# An antibody Fv against a halobacterial winged helix-turn-helix domain

A glutamine projects from a helix in the middle of this site, with an arginine on one side and a tyrosine on the other. It belongs to the target, a winged helix-turn-helix DNA-binding domain from Halobacteria.

Target sequence: MSIRNQQSMGFDRKEIDDKILDVLTEGRNVPSNIADELDVTRQYVQQRLQLLEAADYVQNIGRGVYELIEDPREEETHNEE

Starting Fv: VH: QVQLQESGPGLVKPSETLSLTCTVSGFSVSDYGNHWVRQAPGKGLEWLGVIYEADVTFYNTPFTSRLTISVDTSKNQFSLKLSSVTAADTAVYYCARDDHTAFDHWGQGTLVTVSS VL: EIVLTQSPDFQSVTPKEKVTITCRASQSVSKHLHWYQQKPDQSPKLLIKHASTLESGIPSRFSGSGSGTDFTLTINSLEAEDAATYYCQQTDSDNETFGQGTKLEIK

Here is the predicted structure of the unmutated complex.
């Protein structure tokens, strides 16, 4: 068990979070581009990124650029199998 | 059936705090953006702010010092407090839900008059 | 702040005519521009989101187009019940804004 798992247990991941993770799997990105790609508001993307960052799945590496740290869906894939 | 309903006093004295509650049904306040919009008589729509889960808020810039939006997930409600009101704050106040894109459902609105 | 300027402010139109309302943003809002209809003494009603996506239940005579700074709402064959005030809204920034409104009357 990691501290990330404890923090993420209080975090209910939504469908939009998986789409954000998909975008970040392809590389670093900014909230405005993510919002454009997913056809949602920048406010909503920023709100979700704050939660994903608090759970240590992504991080702001400076100037509002976000990067994937750990994809929680890889843990779920192992559990499903 | 998605519904939003504003409630609160229709008359507020100048310098006091305007307080409104939006009660929602057919969805959880935790799953959507929860907005307040107002419309002064004969005027256009003015966005006030939004609250998302985990108390993440965004406020229209001129209101940041007077406006507080809060959410009570156990009652499926969100609220507006606007302090130090003047006659310029007389308006119909709407609550609205965003579907993460646009405001797809609105309350019927409630008129708040600021008068001595 | 992103300012949305609608044109015209007011228009009197004959039924069955085509009506075009424009919304110009002071800076690019990409496709994050939405249109609402508000009839007298009623709440606003979402017509179009993402510049061109018609909301469920809205008649197909309504359409939207544009990207960036210049957007258009079109009513292809105006009906009497379309008399209302129309607003554009941008959601590209943390500080959302509405246009000043366009009032349509039937004559």
């Amino acid at each position: 068990m990691s501290i990330r798992n404890q923090q993420s247990m209080g975090f209910d991941r939504k469908e939009i979070d998986d789409k954000i993770l998909d975008v970040l799997t392809e590389g670093r990105n900014v909230p405005s581009n993510i919002a454009d790609e997913l056809d949602v508001t920048r406010q909503y993307v920023q709100q979700r990124l704050q939660l994903l960052e608090a759970a240590d799945y992504v991080q702001n590496i400076g100037r509002g650029v976000y990067e994937l740290i750990e994809d929680p869906r890889e843990e779920e894939t192992h559990n499903e199998e | 059936q998605v519904q939003l309903q504003e409630s609160g006093p229709g008359l507020v004295k100048p310098s006091e705090t305007l307080s409104l509650t939006c009660t929602v049904s057919g969805f959880s306040v935790s799953d959507y953006g929860n907005h307040w919009v107002r419309q002064a008589p004969g005027k256009g729509l003015e966005w006030l702010g939004v609250i998302y889960e985990a108390d993440v808020t965004f406020y229209n810039t001129p209101f940041t010092s007077r406006l507080t939006i809060s959410v009570d997930t156990s009652k499926n409600q969100f609220s507006l407090k606007l302090s130090s009101v003047t006659a310029a704050d007389t308006a119909v106040y709407y609550c609205a839900r965003d579907d993460h894109t646009a405001f797809d459902h609105w309350g019927q609105g409630t008129l708040v008059t600021v008068s001595s | 702040e992103i300012v949305l300027t609608q044109s015209p402010d007011f228009q009197s139109v004959t039924p069955k005519e085509k009506v075009t309302i424009t919304c110009r943003a002071s800076q690019s809002v990409s496709k994050h521009l939405h249109w609402y209809q508000q009839k007298p003494d009623q709440s606003p009603k979402l017509l179009i989101k993402h510049a061109s996506t018609l909301e469920s239940g809205i008649p197909s005579r309504f359409s939207g187009s544009g990207s960036g700074t210049d957007f258009t709402l079109t009513i292809n064959s105006l009906e009497a019940e379309d008399a209302a005030t129309y607003y554009c809204q941008q959601t590209d920034s943390d500080n959302e804004t509405f246009g000043q409104g366009t009032k349509l009357e039937i004559k």

Every structure and outcome here reflects a computed view of the interface, not a laboratory measurement. Numbering runs sequentially along each chain and follows no antibody scheme. Binder residues are marked heavy or light, and each round tests a substitution against the incumbent, the best design so far.

## Heavy CDR3 beside target Val40 and Tyr44

Round 1. The interaction made by the heavy p.His100Ile variant is predicted to lose strength against the incumbent. Heavy His100 rests against target Val40 and Tyr44, while its backbone hydrogen bonds to that of target Thr41. The isoleucine variant cannot be placed reliably, so its contacts are unknown. A branched aliphatic group may be a poor replacement for the flat imidazole ring. The starting design stays.

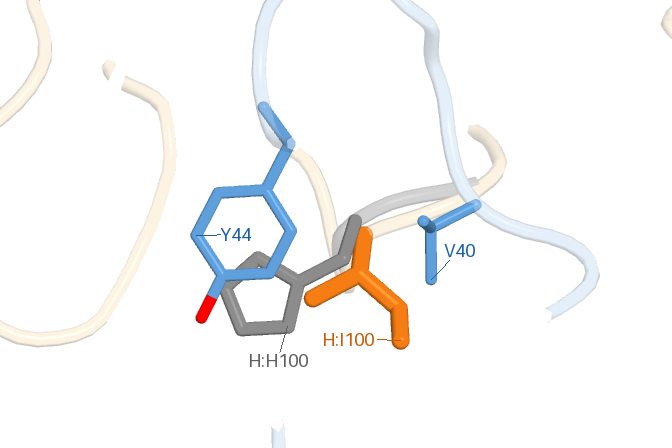
Heavy p.His100Ile, laid onto the earlier design's pose, with the old side chain in gray, the new one in orange and target Val40 and Tyr44 in blue. Only one of the repeated predictions is pictured each time, with dashes for its possible hydrogen bonds; the description keeps to bonds found in a majority of the models.

## The light chain across target Asp36 to Gln43

Round 2 takes up light p.Thr91His, which leaves predicted binding about the same. Light Thr91 only grazes target Thr41 and Arg42, whereas histidine lies against Thr41 and hydrogen bonds to target Gln43. Heavy Val56 and Phe58 also reach target Gln50 and Gln46, respectively. These added contacts bring no evident benefit, and threonine is kept.

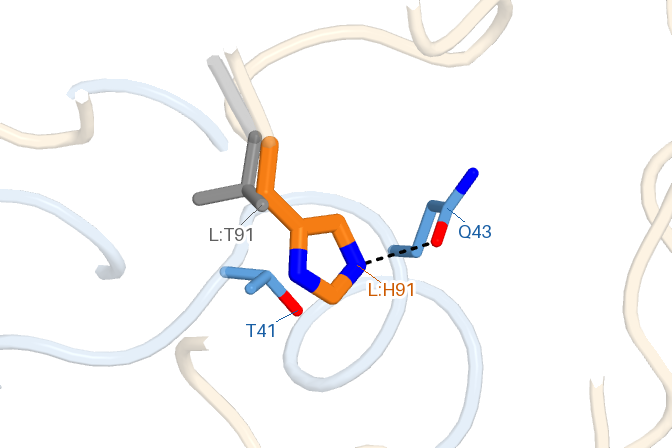
Light p.Thr91His with target Thr41 and Gln43.

Round 3. For light p.His32Asn, computed affinity is similar to the incumbent's. Both side chains hydrogen bond to target Asp36, so the amide plausibly stands in for the imidazole. The heavy-chain contacts with target Gln46 and Gln50 appear here too. The incumbent is unchanged.

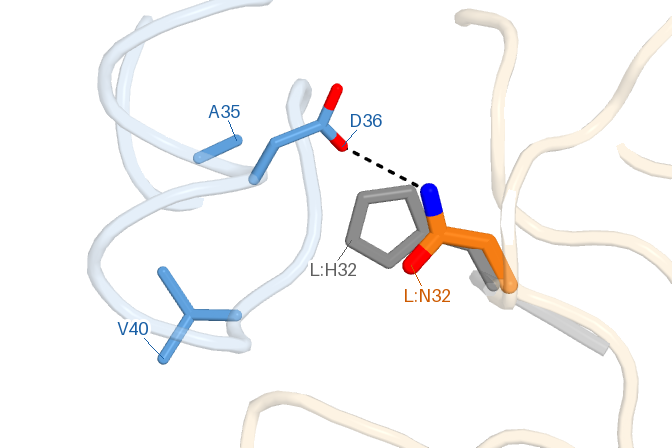
Light p.His32Asn with target Ala35, Asp36 and Val40.

## The CDR2 loops

Round 4. The heavy p.Phe58His variant is modelled as a far worse binder than the incumbent. Heavy Phe58 leans on target Gln43, but with histidine the prediction settles on no trustworthy arrangement of the complex. One possible reading is that the glutamine needs a broad, nonpolar face to lie against, which the smaller, more polar ring does not supply. Phenylalanine stays.

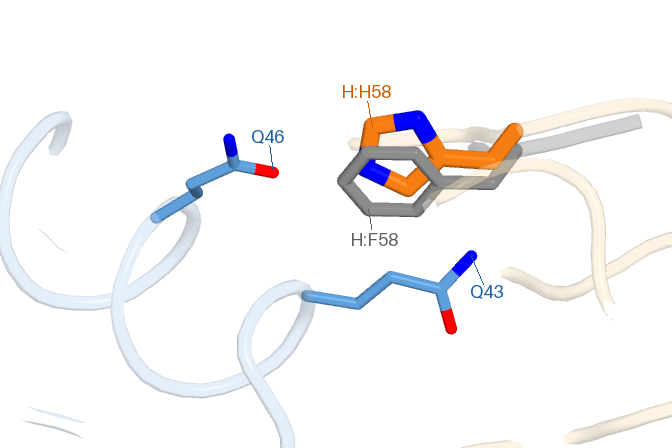
Heavy p.Phe58His with target Gln43 and Gln46.

Round 5. With light p.His50Met, the predicted interaction gains strength over the incumbent. Both residues sit against target Asp39, but in the variant light Lys31 also forms a salt bridge with that aspartate, and heavy Val56 meets target Gln50. The valine contact has already appeared without benefit, which makes the salt bridge the likelier explanation. Flexible methionine may leave room for the charges to pair. This variant becomes the incumbent.

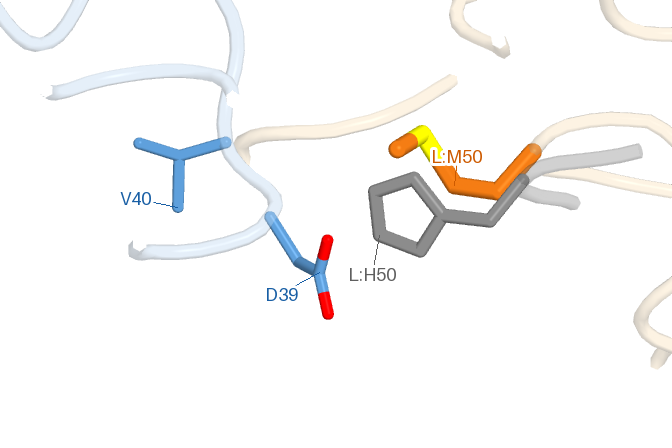
Light p.His50Met with target Asp39 and Val40.

## Along the target helix from Arg42 to Leu51

Round 6 turns to light p.Ser93Thr, which makes little difference to predicted binding. Serine and threonine alike only skim target Arg42 and Gln43, so the extra methyl group seems to have little to engage. Light His32 settles against target Asp36, to no apparent advantage. Serine is retained.

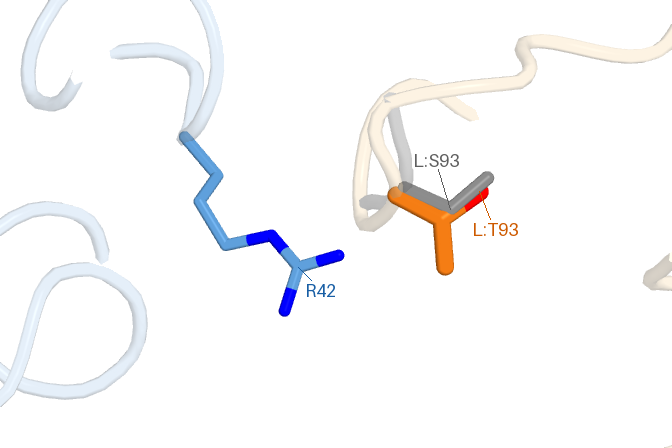
Light p.Ser93Thr with target Arg42.

Round 7. For light p.Glu96Leu, computed affinity is higher than the incumbent's. In the incumbent, light Glu96 both touches target Gln43 and hydrogen bonds to it. Leucine keeps the packing and gives up the bond. Nearby, light Thr91 closes on target Thr41, light Asp94 gains a salt bridge with target Arg42, and light Asp92 loses its backbone hydrogen bond to that arginine.

Taking a carboxylate out of water is costly, and a bond to neutral glutamine may not repay the cost. Leucine would fill the space without that penalty. It is carried forward with light Met50.

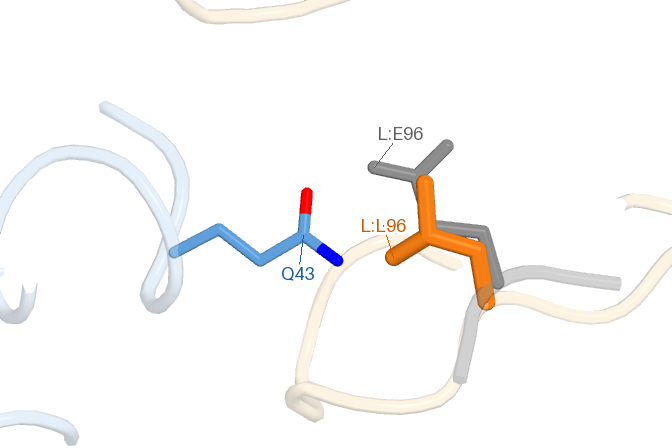
Light p.Glu96Leu with target Gln43.

Round 8. The heavy p.Ala54Gly variant is predicted to be a better binder than the incumbent. Either residue makes only glancing contact with target Leu51, and nothing is gained or lost elsewhere, so the contacts do not explain the result. Glycine allows backbone angles that alanine disfavors and might relax the loop. Heavy Gly54 joins the incumbent.

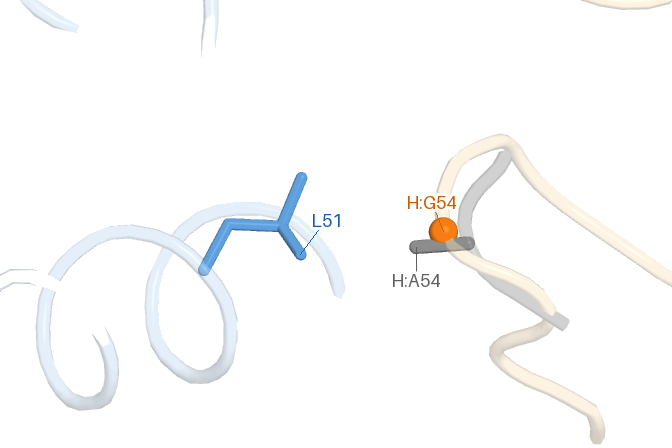
Heavy p.Ala54Gly with target Leu51.

Round 9. With light p.Leu96Tyr, the modelled interaction keeps roughly the incumbent's strength. Tyrosine lies against target Gln43, as leucine does, and adds a hydrogen bond to it. The salt bridge with target Arg42 passes from light Asp94 to light Asp92, which also regains its backbone bond, while light Thr91 draws away from target Thr41.

Glutamate and tyrosine both hydrogen bond from this position, yet only tyrosine matches leucine. That suggests a neutral side chain matters more than the bond. Leucine stays.

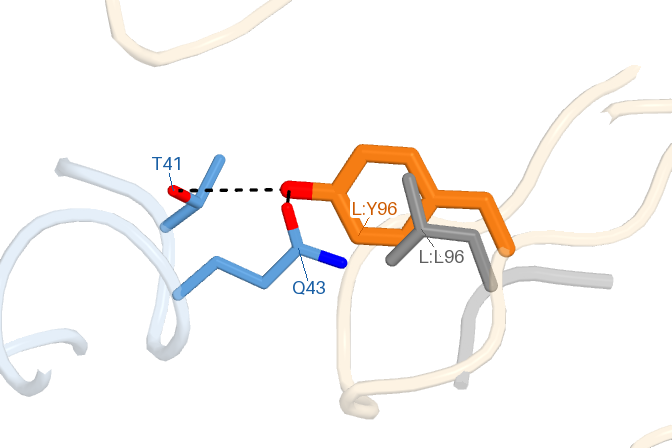
Light p.Leu96Tyr with target Thr41 and Gln43.

Round 10 concerns light p.Asp94Leu, which hurts predicted binding badly. Light Asp94 makes a salt bridge with target Arg42 and a backbone hydrogen bond to target Gln43, whereas leucine merely rests against the glutamine. Target Gln43 also loses its hydrogen bond with heavy Tyr52 and its packing with light Leu96, and light Thr91 leaves target Thr41.

Light Asp92 takes over the arginine, just as in round 9, where the exchange carries no net cost. The damage therefore seems to involve the wider disruption around target Gln43, beyond the salt bridge alone. Aspartate is kept.

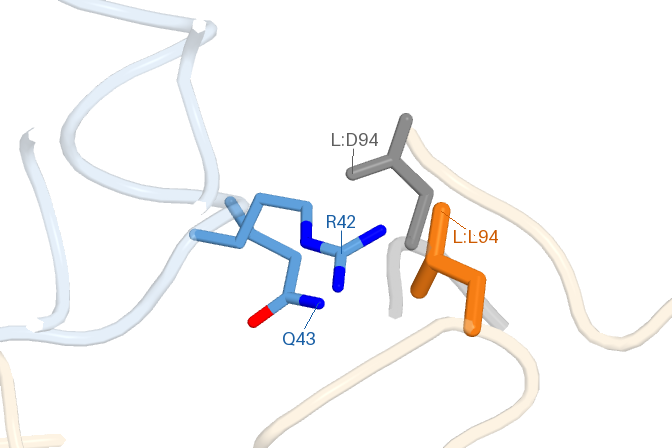
Light p.Asp94Leu with target Arg42 and Gln43.

## Heavy CDR1 and target Lys14

Round 11. For heavy p.Ser30Ala, expected affinity is close to the incumbent's. Heavy Ser30 has a backbone hydrogen bond with target Lys14, while alanine hardly reaches that residue. The bond appears dispensable, perhaps because heavy Asp31 and Glu53 already pair with the lysine. The incumbent stands.

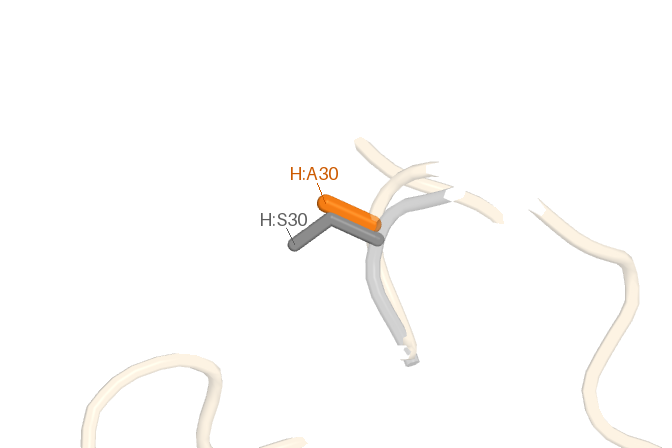
Close-up of heavy p.Ser30Ala, with no target residue near enough to draw.

Round 12. The heavy p.Ser30Glu variant is predicted to bind about as well as the incumbent. The backbone bond to target Lys14 again gives way to marginal contact. Glutamate could in principle pair with lysine, but no such salt bridge forms in the model. Serine stays.

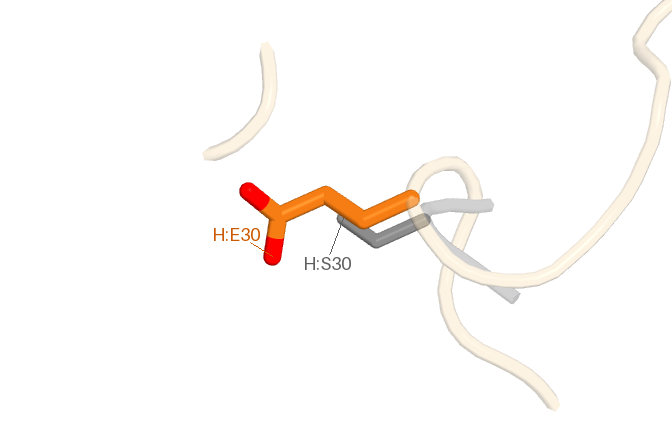
Close-up of heavy p.Ser30Glu, with no target residue in drawing range.

## The surface around target Val40

Round 13. With heavy p.His100Asp, the computed interaction loses a great deal of strength against the incumbent. Aspartate preserves the backbone bond with target Thr41 and still touches target Tyr44, but the contact with target Val40 is gone. A new backbone hydrogen bond between heavy Asp31 and target Lys14 does not compensate. The likely costs are the lost ring and a negative charge placed against a largely nonpolar patch. Histidine is retained.

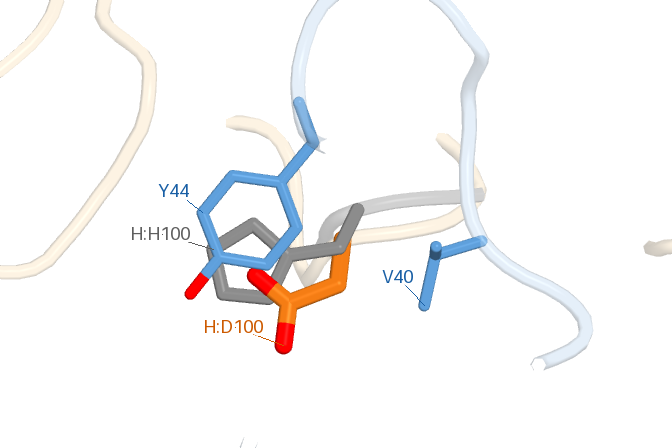
Heavy p.His100Asp with target Val40 and Tyr44.

Round 14 looks at light p.His32Phe, which leaves predicted binding essentially unchanged. The hydrogen bond to target Asp36 is replaced by ring contacts with target Asp36, Asp39 and Val40, and light Thr91 loses its hold on target Thr41. Broader packing may offset these losses. The incumbent keeps histidine.

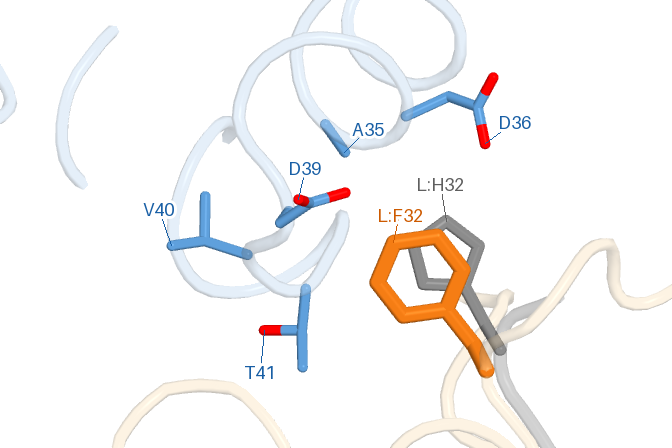
Light p.His32Phe with target Ala35, Asp36, Asp39, Val40 and Thr41.

Round 15. For heavy p.His100Gly, computed affinity is lower than the incumbent's. The backbone bond with target Thr41 survives, but no side chain is left to cover target Val40 and Tyr44. This points to a contribution from the ring itself. The loss is milder than with aspartate, consistent with a misplaced charge costing more than an empty space. Histidine stays.

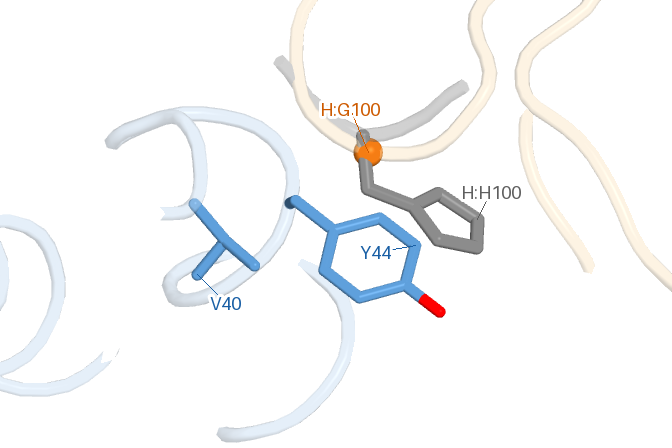
Heavy p.His100Gly with target Val40 and Tyr44.

## The whole interface

The best design of the series combines light p.His50Met + p.Glu96Leu with heavy p.Ala54Gly, and it is predicted to bind far better than the start.

Final Fv: VH: QVQLQESGPGLVKPSETLSLTCTVSGFSVSDYGNHWVRQAPGKGLEWLGVIYEGDVTFYNTPFTSRLTISVDTSKNQFSLKLSSVTAADTAVYYCARDDHTAFDHWGQGTLVTVSS VL: EIVLTQSPDFQSVTPKEKVTITCRASQSVSKHLHWYQQKPDQSPKLLIKMASTLESGIPSRFSGSGSGTDFTLTINSLEAEDAATYYCQQTDSDNLTFGQGTKLEIK

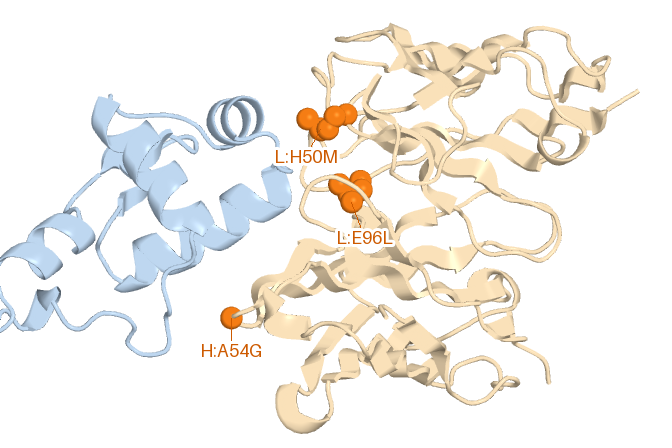
The final complex, with the target in pale blue, the binder in pale orange and the side chains that differ from the start as orange spheres.

The predictions favor a binder that surrounds target Gln43 with sizeable, uncharged side chains: heavy Tyr52, heavy Phe58, and leucine or tyrosine at light 96. They also favor aspartate at light 94, which engages target Arg42 and Gln43. At heavy 100, histidine covers target Val40 and Tyr44 and outranks every replacement tried.

Toward the edges, the preferred residues are methionine at light 50, with light Lys31 paired to target Asp39, and glycine at heavy 54. Acidic heavy Asp31 and Glu53 meet target Lys14, and the glutamate also pairs with target Arg48, although neither position is varied here. Heavy 30 and light 32, 91 and 93 tolerate the substitutions tried without predicted gain.

The models disfavor a carboxylate at light 96 or heavy 100, isoleucine or glycine at heavy 100, histidine at heavy 58 and leucine at light 94. Across the series, predicted binding appears to depend more on suitable packing and charge placement than on adding a hydrogen bond.